# A helical minibinder against ZapA

The starting design is a 71-residue minibinder that lays its first two helices against a largely helical surface of ZapA, a cell division protein from a Hyphomicrobiaceae bacterium.

Target sequence: MIFRSMGQVSVTLNSRSYRLACEDGEEARLVELATHVKERVDALTTEFGQVGDERLLLMAALLIADELWDTREALEVQIEEATEMLRQLTEPDAPASEDDKSSGEAAKTA

Starting design: QSFRRFVRREMRRFRRSPRADRRGFRRFKRRMRIYLEAAQGGAESEEEYEEDREFMEEMFEEMEEELEEAQ

From the binder's first helix, Phe3 and Phe6 rest against target Phe48, and Arg9 pairs with target Glu47. On its second helix, Ile34, Tyr35, Ala38 and Ala39 cover a nonpolar patch formed by the target's Leu44, Phe48, Met59, Leu62 and Leu63. Binder Arg23, Arg27 and Arg30 face an acidic stretch of ZapA (Asp66, Asp70 and Glu73), while binder Glu37 pairs with target Arg55.

All structures and binding effects here are computed, not measured. Each mutant is made from the current lead, the best design so far, and compared with it; mutated positions always belong to the binder.

## 1. Positions 27 and 30

Changing arginine 27 to lysine and arginine 30 to leucine is predicted to reduce binding. The arginines form salt bridges with target Asp66 and, for Arg27, Asp70. Lysine keeps the charge but offers fewer hydrogen bonds, and leucine offers neither. The mutant cannot be placed reliably, so its contacts are unknown.

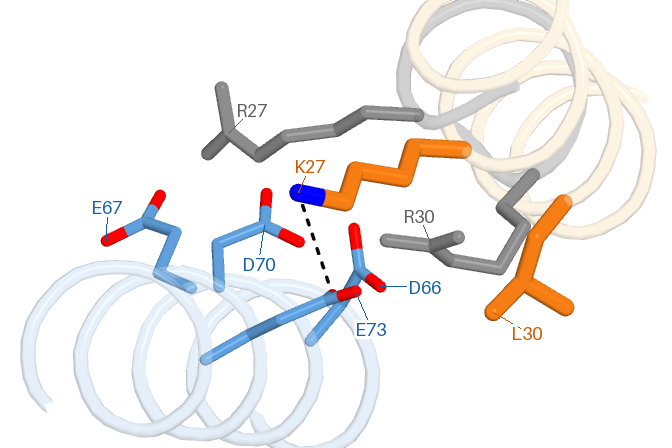
Arginine 27 to lysine and arginine 30 to leucine near target Asp66 and Asp70, with old side chains gray, new ones orange and target residues blue. Dashes in these pictures mark polar contacts in a single prediction; only those that persist from model to model count as bonds in the text.

## 2. Positions 6, 35 and 37

With phenylalanine 6 to methionine, tyrosine 35 to proline and glutamate 37 to aspartate, the mutant is a worse predicted binder than the current lead. Its position on ZapA is uncertain. It gives up aromatic rings beside target Phe48 and shortens the partner of target Arg55, and proline may also distort the second helix.

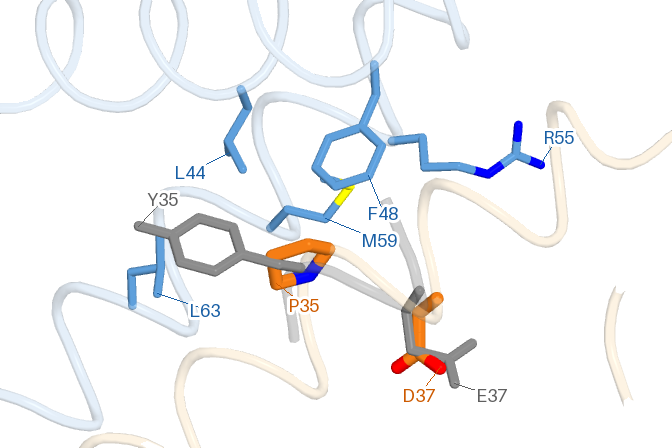
Tyrosine 35 to proline and glutamate 37 to aspartate, with target Phe48, Arg55 and Leu63.

## 3. Positions 9, 27 and 30

In the presence of arginine 9 to tyrosine, arginine 27 to histidine and arginine 30 to asparagine, modelled binding appears diminished. No dependable arrangement emerges. The replacements are essentially neutral, which probably forfeits the salt bridges to target Glu47, Asp66 and Asp70.

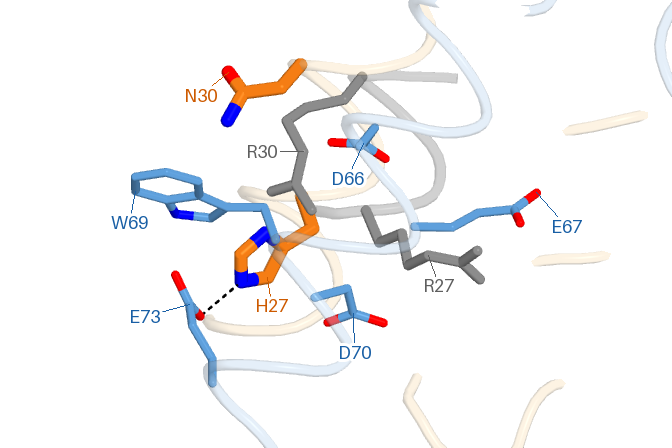
Arginine 27 to histidine and arginine 30 to asparagine, with target Asp66, Glu67 and Asp70.

## 4. Positions 27, 34 and 39

For arginine 27 to leucine, isoleucine 34 to leucine and alanine 39 to valine, predicted affinity goes down. The model does not settle on a binding mode. Lost charge at 27 could be responsible, as could altered shapes where Ile34 meets target Leu62 and Leu63 and where Ala39 meets target Phe48.

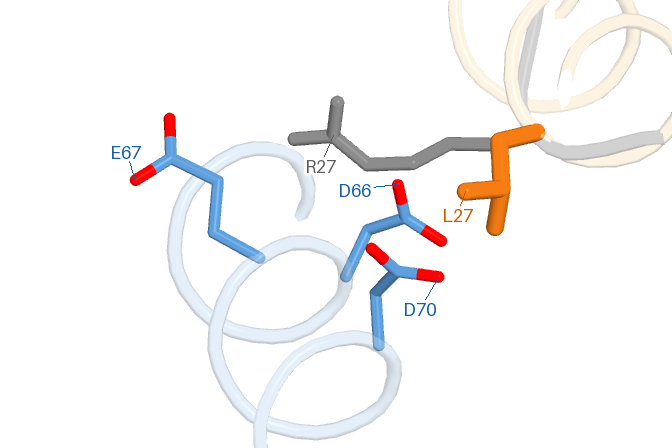
Arginine 27 to leucine near target Asp66 and Asp70, with the mutant laid onto the earlier design's pose.

## 5. Positions 6, 27 and 37

Mutating phenylalanine 6 to isoleucine, arginine 27 to glutamate and glutamate 37 to methionine is expected to reduce binding. The complex is again poorly defined. Glutamate at 27 would face like charges on target Asp66 and Asp70, a plausible penalty, though the other mutations also remove a ring and a salt bridge. The starting design remains the current lead.

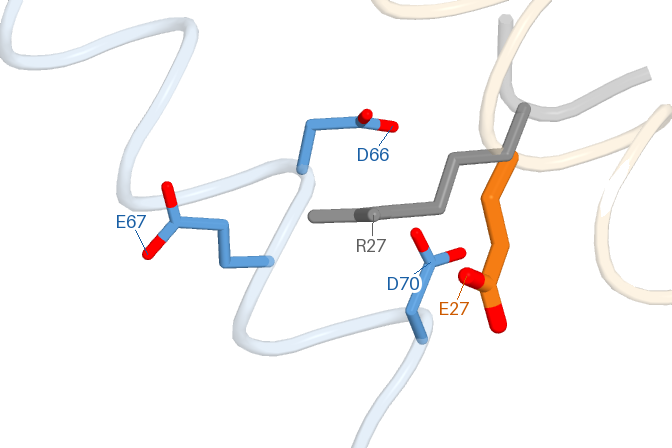
Arginine 27 to glutamate, with target Asp66, Glu67 and Asp70.

## 6. Positions 36, 37 and 69

With leucine 36 to methionine, glutamate 37 to leucine and glutamate 69 to alanine, the mutant is a far better predicted binder. Position 37 loses its salt bridge to target Arg55 but keeps its backbone hydrogen bond there, and the leucine nestles against target Leu58 and Met59. Binder Gln40 now hydrogen-bonds to Arg55, while binder Ala39 leaves target Phe48.

Positions 36 and 69 make no lasting contact with ZapA before or after, so added nonpolar burial at 37 is the likeliest explanation, although it is not tested alone. All three mutations carry forward in the new lead.

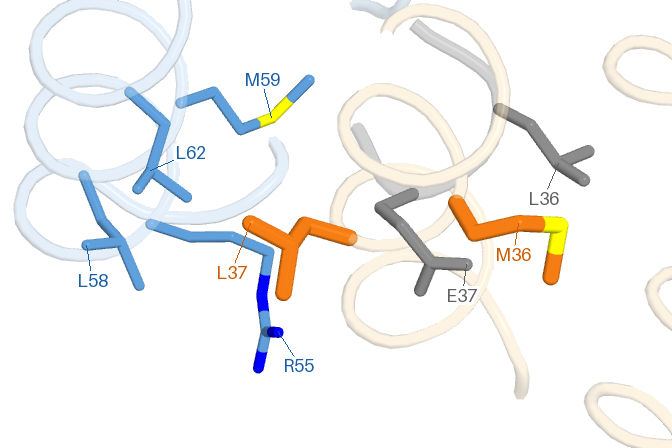
Glutamate 37 to leucine and leucine 36 to methionine, with target Arg55, Leu58 and Met59.

## 7. Positions 4, 37 and 41

In the presence of arginine 4 to methionine, leucine 37 to glutamate and glycine 41 to alanine, computed binding appears greatly diminished. Glu37 recovers its salt bridge with target Arg55 and still touches Met59, but loses Leu58 and the backbone hydrogen bond. Binder Ala41 reaches target Val51, and position 4 stays out of contact. The result fits a preference for leucine at 37, though alanine at 41 may share the cost.

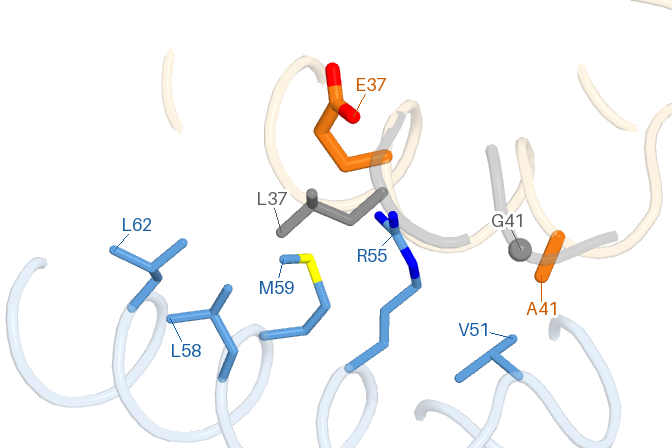
Leucine 37 to glutamate and glycine 41 to alanine, with target Val51, Arg55, Leu58 and Met59.

## 8. Positions 27 and 30

For arginine 27 to leucine and arginine 30 to isoleucine, predicted affinity goes down. In the current lead, both arginines pair with target Asp70, and Arg30 also with Asp66. Their replacements lie against these aspartates without balancing the charge. New salt bridges from binder Arg23 and Arg26 apparently cannot compensate, and binder Leu37 loses its backbone hydrogen bond as well.

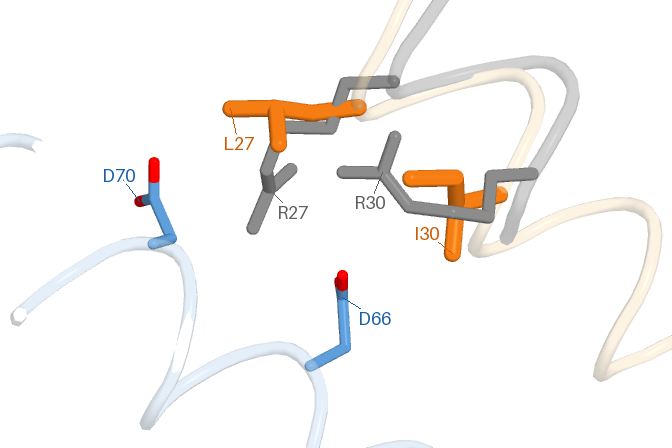
Arginine 27 to leucine and arginine 30 to isoleucine, with target Asp66 and Asp70.

## 9. Positions 27 and 30

Changing arginine 27 to histidine and arginine 30 to lysine is predicted to reduce binding sharply. The mutant has no trustworthy placement. Histidine is shorter and mostly uncharged, and lysine lacks the broad guanidinium group, so together they may be poor partners for target Asp66 and Asp70.

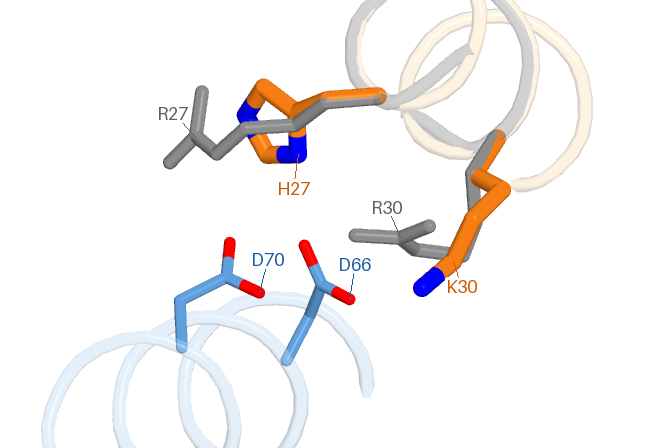
Arginine 27 to histidine and arginine 30 to lysine near target Asp66 and Asp70, with the mutant laid onto the earlier design's pose.

## 10. Positions 6, 27 and 41

With phenylalanine 6 to leucine, arginine 27 to tyrosine and glycine 41 to alanine, the mutant is a much worse predicted binder. Leu6 keeps its predecessor's contacts with target Glu47 and Phe48. Tyr27 leans on target Asp66 and Asp70 but forms no salt bridge. Ala41 presses against target Val51 and Arg55, where glycine only grazed the latter. Lost charge and crowding are both possible causes.

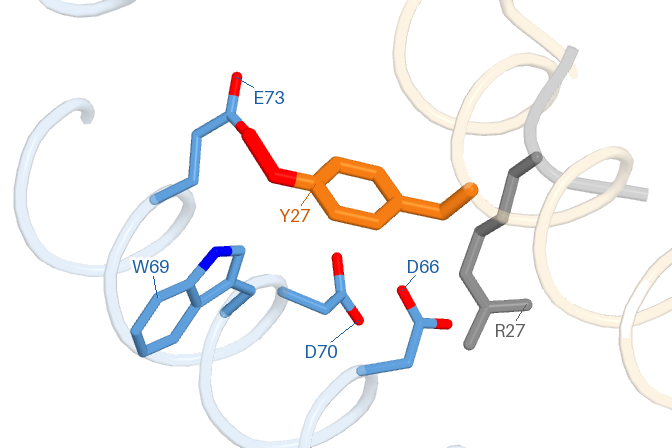
Arginine 27 to tyrosine, with target Asp66, Asp70 and Glu73.

## 11. Positions 3 and 37

In the presence of phenylalanine 3 to histidine and leucine 37 to serine, modelled binding appears strongly diminished. The docking is too uncertain to give contacts. Both mutations put polar groups where nonpolar ones met the target, at Phe48 for position 3 and at Leu58 and Met59 for position 37.

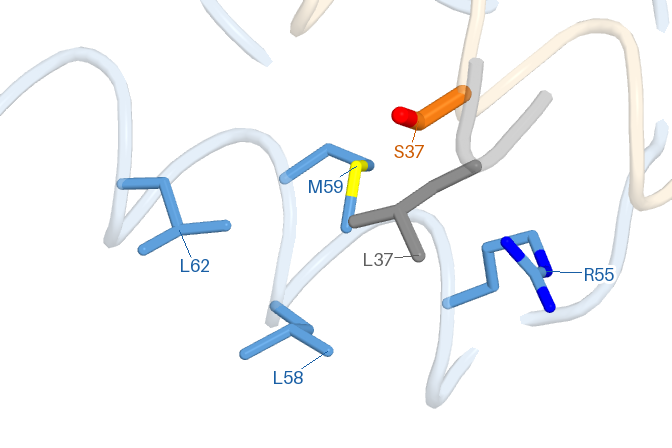
Leucine 37 to serine, with target Arg55, Leu58 and Met59.

## 12. Positions 6 and 35

For phenylalanine 6 to tryptophan and tyrosine 35 to phenylalanine, predicted affinity goes down steeply. Trp6 stays against target Phe48 and gains a hydrogen bond to Glu47, while Phe35 keeps the tyrosine's contacts with target Leu44, Phe48 and Leu63. The contacts do not explain the loss.

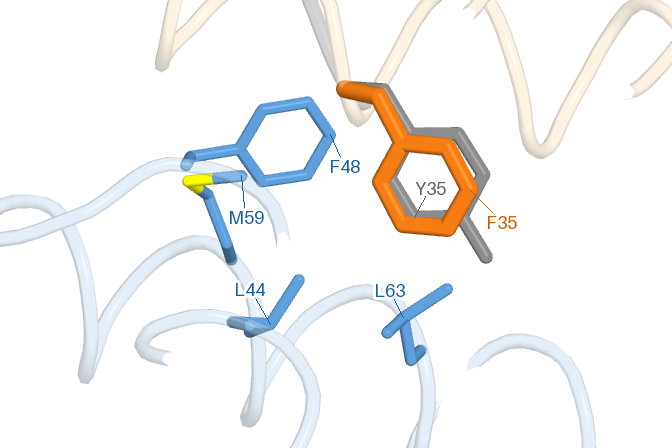
Tyrosine 35 to phenylalanine, with target Leu44, Phe48 and Leu63.

## 13. Positions 3, 37 and 41

Mutating phenylalanine 3 to histidine, leucine 37 to phenylalanine and glycine 41 to asparagine is expected to reduce binding greatly. No clear binding mode is found. Larger side chains at 37 and 41 may crowd the surface around target Arg55, but histidine at 3, shared with mutant 11, could equally be responsible.

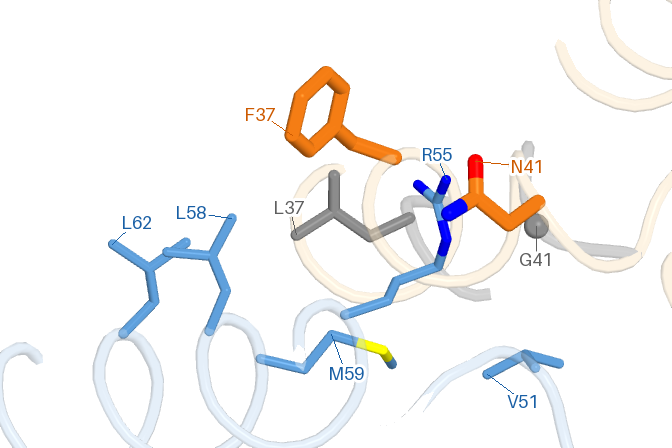
Leucine 37 to phenylalanine and glycine 41 to asparagine near target Val51, Arg55 and Leu58, with the mutant laid onto the earlier design's pose.

## 14. Positions 30 and 35

With arginine 30 to glutamine and tyrosine 35 to phenylalanine, the mutant is a worse predicted binder. Gln30 only brushes target Asp66, giving up the salt bridges to it and to Asp70, while Phe35 again keeps its neighbours. Lost charge is the visible explanation, but the missing hydroxyl, shared with mutant 12, may also matter. Mutant 6 remains the current lead.

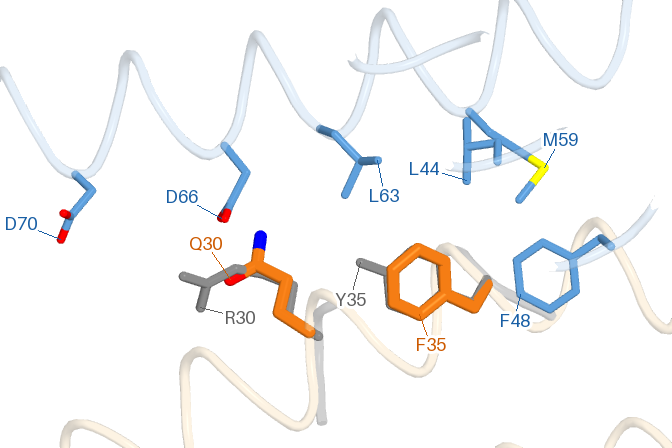
Arginine 30 to glutamine and tyrosine 35 to phenylalanine, with target Phe48, Leu63, Asp66 and Asp70.

## 15. Positions 20 and 40

In the presence of alanine 20 to arginine and glutamine 40 to glutamate, computed binding appears enhanced. The hydrogen bond from position 40 to target Arg55 becomes a salt bridge, so Arg55 has an acidic partner while binder Leu37 is retained. Loop position 20 makes no persistent contact either way, which points to Glu40 without proving it responsible. Both mutations join the current lead.

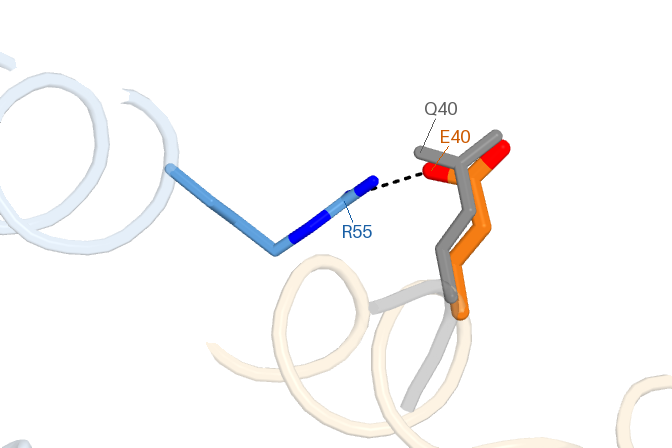
Glutamine 40 to glutamate, with target Arg55.

## 16. Positions 3, 27 and 42

For phenylalanine 3 to valine, arginine 27 to glutamate and glycine 42 to histidine, predicted affinity goes down markedly. Val3 no longer holds target Phe48, and Glu27 puts a negative charge beside target Asp70, its former salt-bridge partner. His42 hydrogen-bonds to the backbone of Phe48 and lies against target Val51, but any benefit seems to be outweighed.

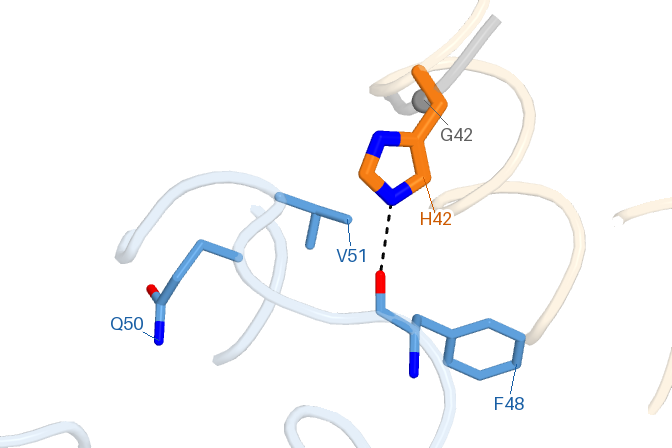
Glycine 42 to histidine, with target Phe48, Gln50 and Val51.

## 17. Positions 4 and 38

Changing arginine 4 to phenylalanine and alanine 38 to glycine is predicted to improve binding. Position 4 makes no stable contact in either form. Ala38 sat against target Phe48 and Met59, whereas glycine only skims them and Val51. Binder Arg19 gains a salt bridge to target Asp70 and Arg27 one to Asp66, while Arg30 loses Asp70. Removing the methyl group may let the helix settle differently, but neither mutation is isolated. Both carry forward.

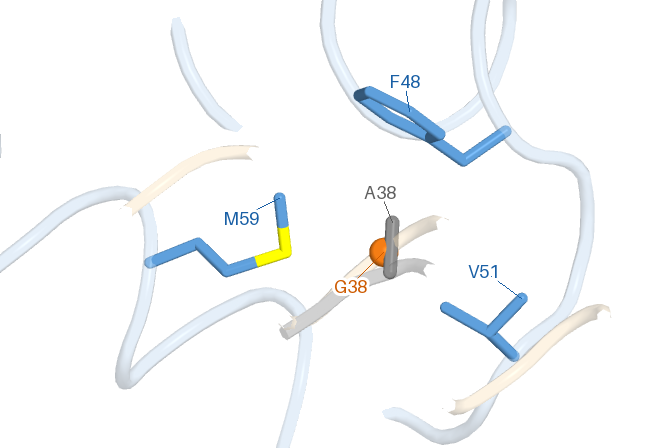
Alanine 38 to glycine, with target Phe48, Val51 and Met59.

## 18. Positions 40 and 70

With glutamate 40 to asparagine and alanine 70 to glutamate, the mutant is a worse predicted binder. The shorter, neutral Asn40 loses the salt bridge to target Arg55, which instead hydrogen-bonds to the backbone of binder Gly42. Binder Phe3 also leaves target Phe48. Position 70 stays away from the target, so the lost charge pair is the likelier cause.

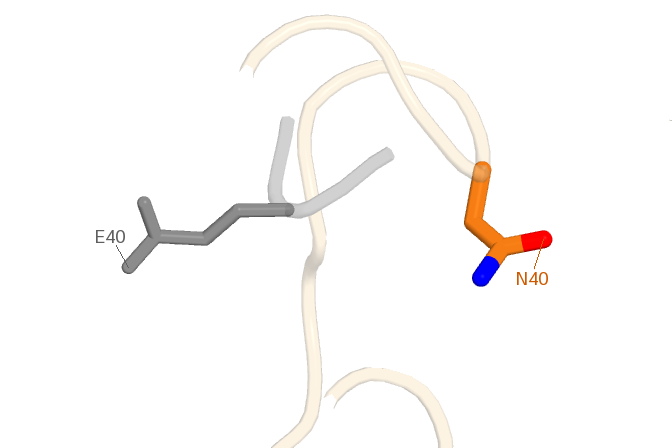
Glutamate 40 to asparagine, with the old binder laid onto the new pose and no target residue close enough to be drawn.

## The resulting design

Mutant 17 is the best overall, with a confidently modelled interface and far better predicted binding than the start. It carries Phe4, Arg20, Met36, Leu37, Gly38, Glu40 and Ala69.

Final design: QSFFRFVRREMRRFRRSPRRDRRGFRRFKRRMRIYMLGAEGGAESEEEYEEDREFMEEMFEEMEEELEAAQ

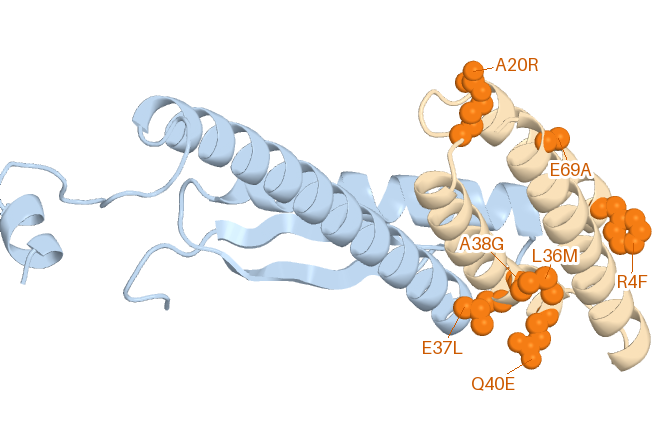
The whole final complex, with the target pale blue, the binder pale orange and side chains that differ from the start as orange spheres.

## What ZapA asks of a binder

The predictions favor a nonpolar centre flanked by complementary charges. Binder Phe3, Phe6 and Tyr35 gather around target Phe48, Ile34 covers target Met59, Leu62 and Leu63, and Leu37 fits against target Leu58 and Met59. At the edges, the binder does best with glutamate at 40 for target Arg55, arginine at 9 for target Glu47, and arginines at 19, 23, 27, 30 and 31 for target Asp66, Asp70 and Glu73. Glycine appears to suit positions 38 and 41.

The predictions disfavor neutral or acidic residues at 27 and 30, and even the mutants with lysine there fall short. They also discourage replacing the aromatic residues at 3, 6 and 35, exchanging Leu37 for a polar or bulkier residue, and enlarging position 41. Because every mutant combines mutations, these preferences are inferences from recurring patterns and contacts.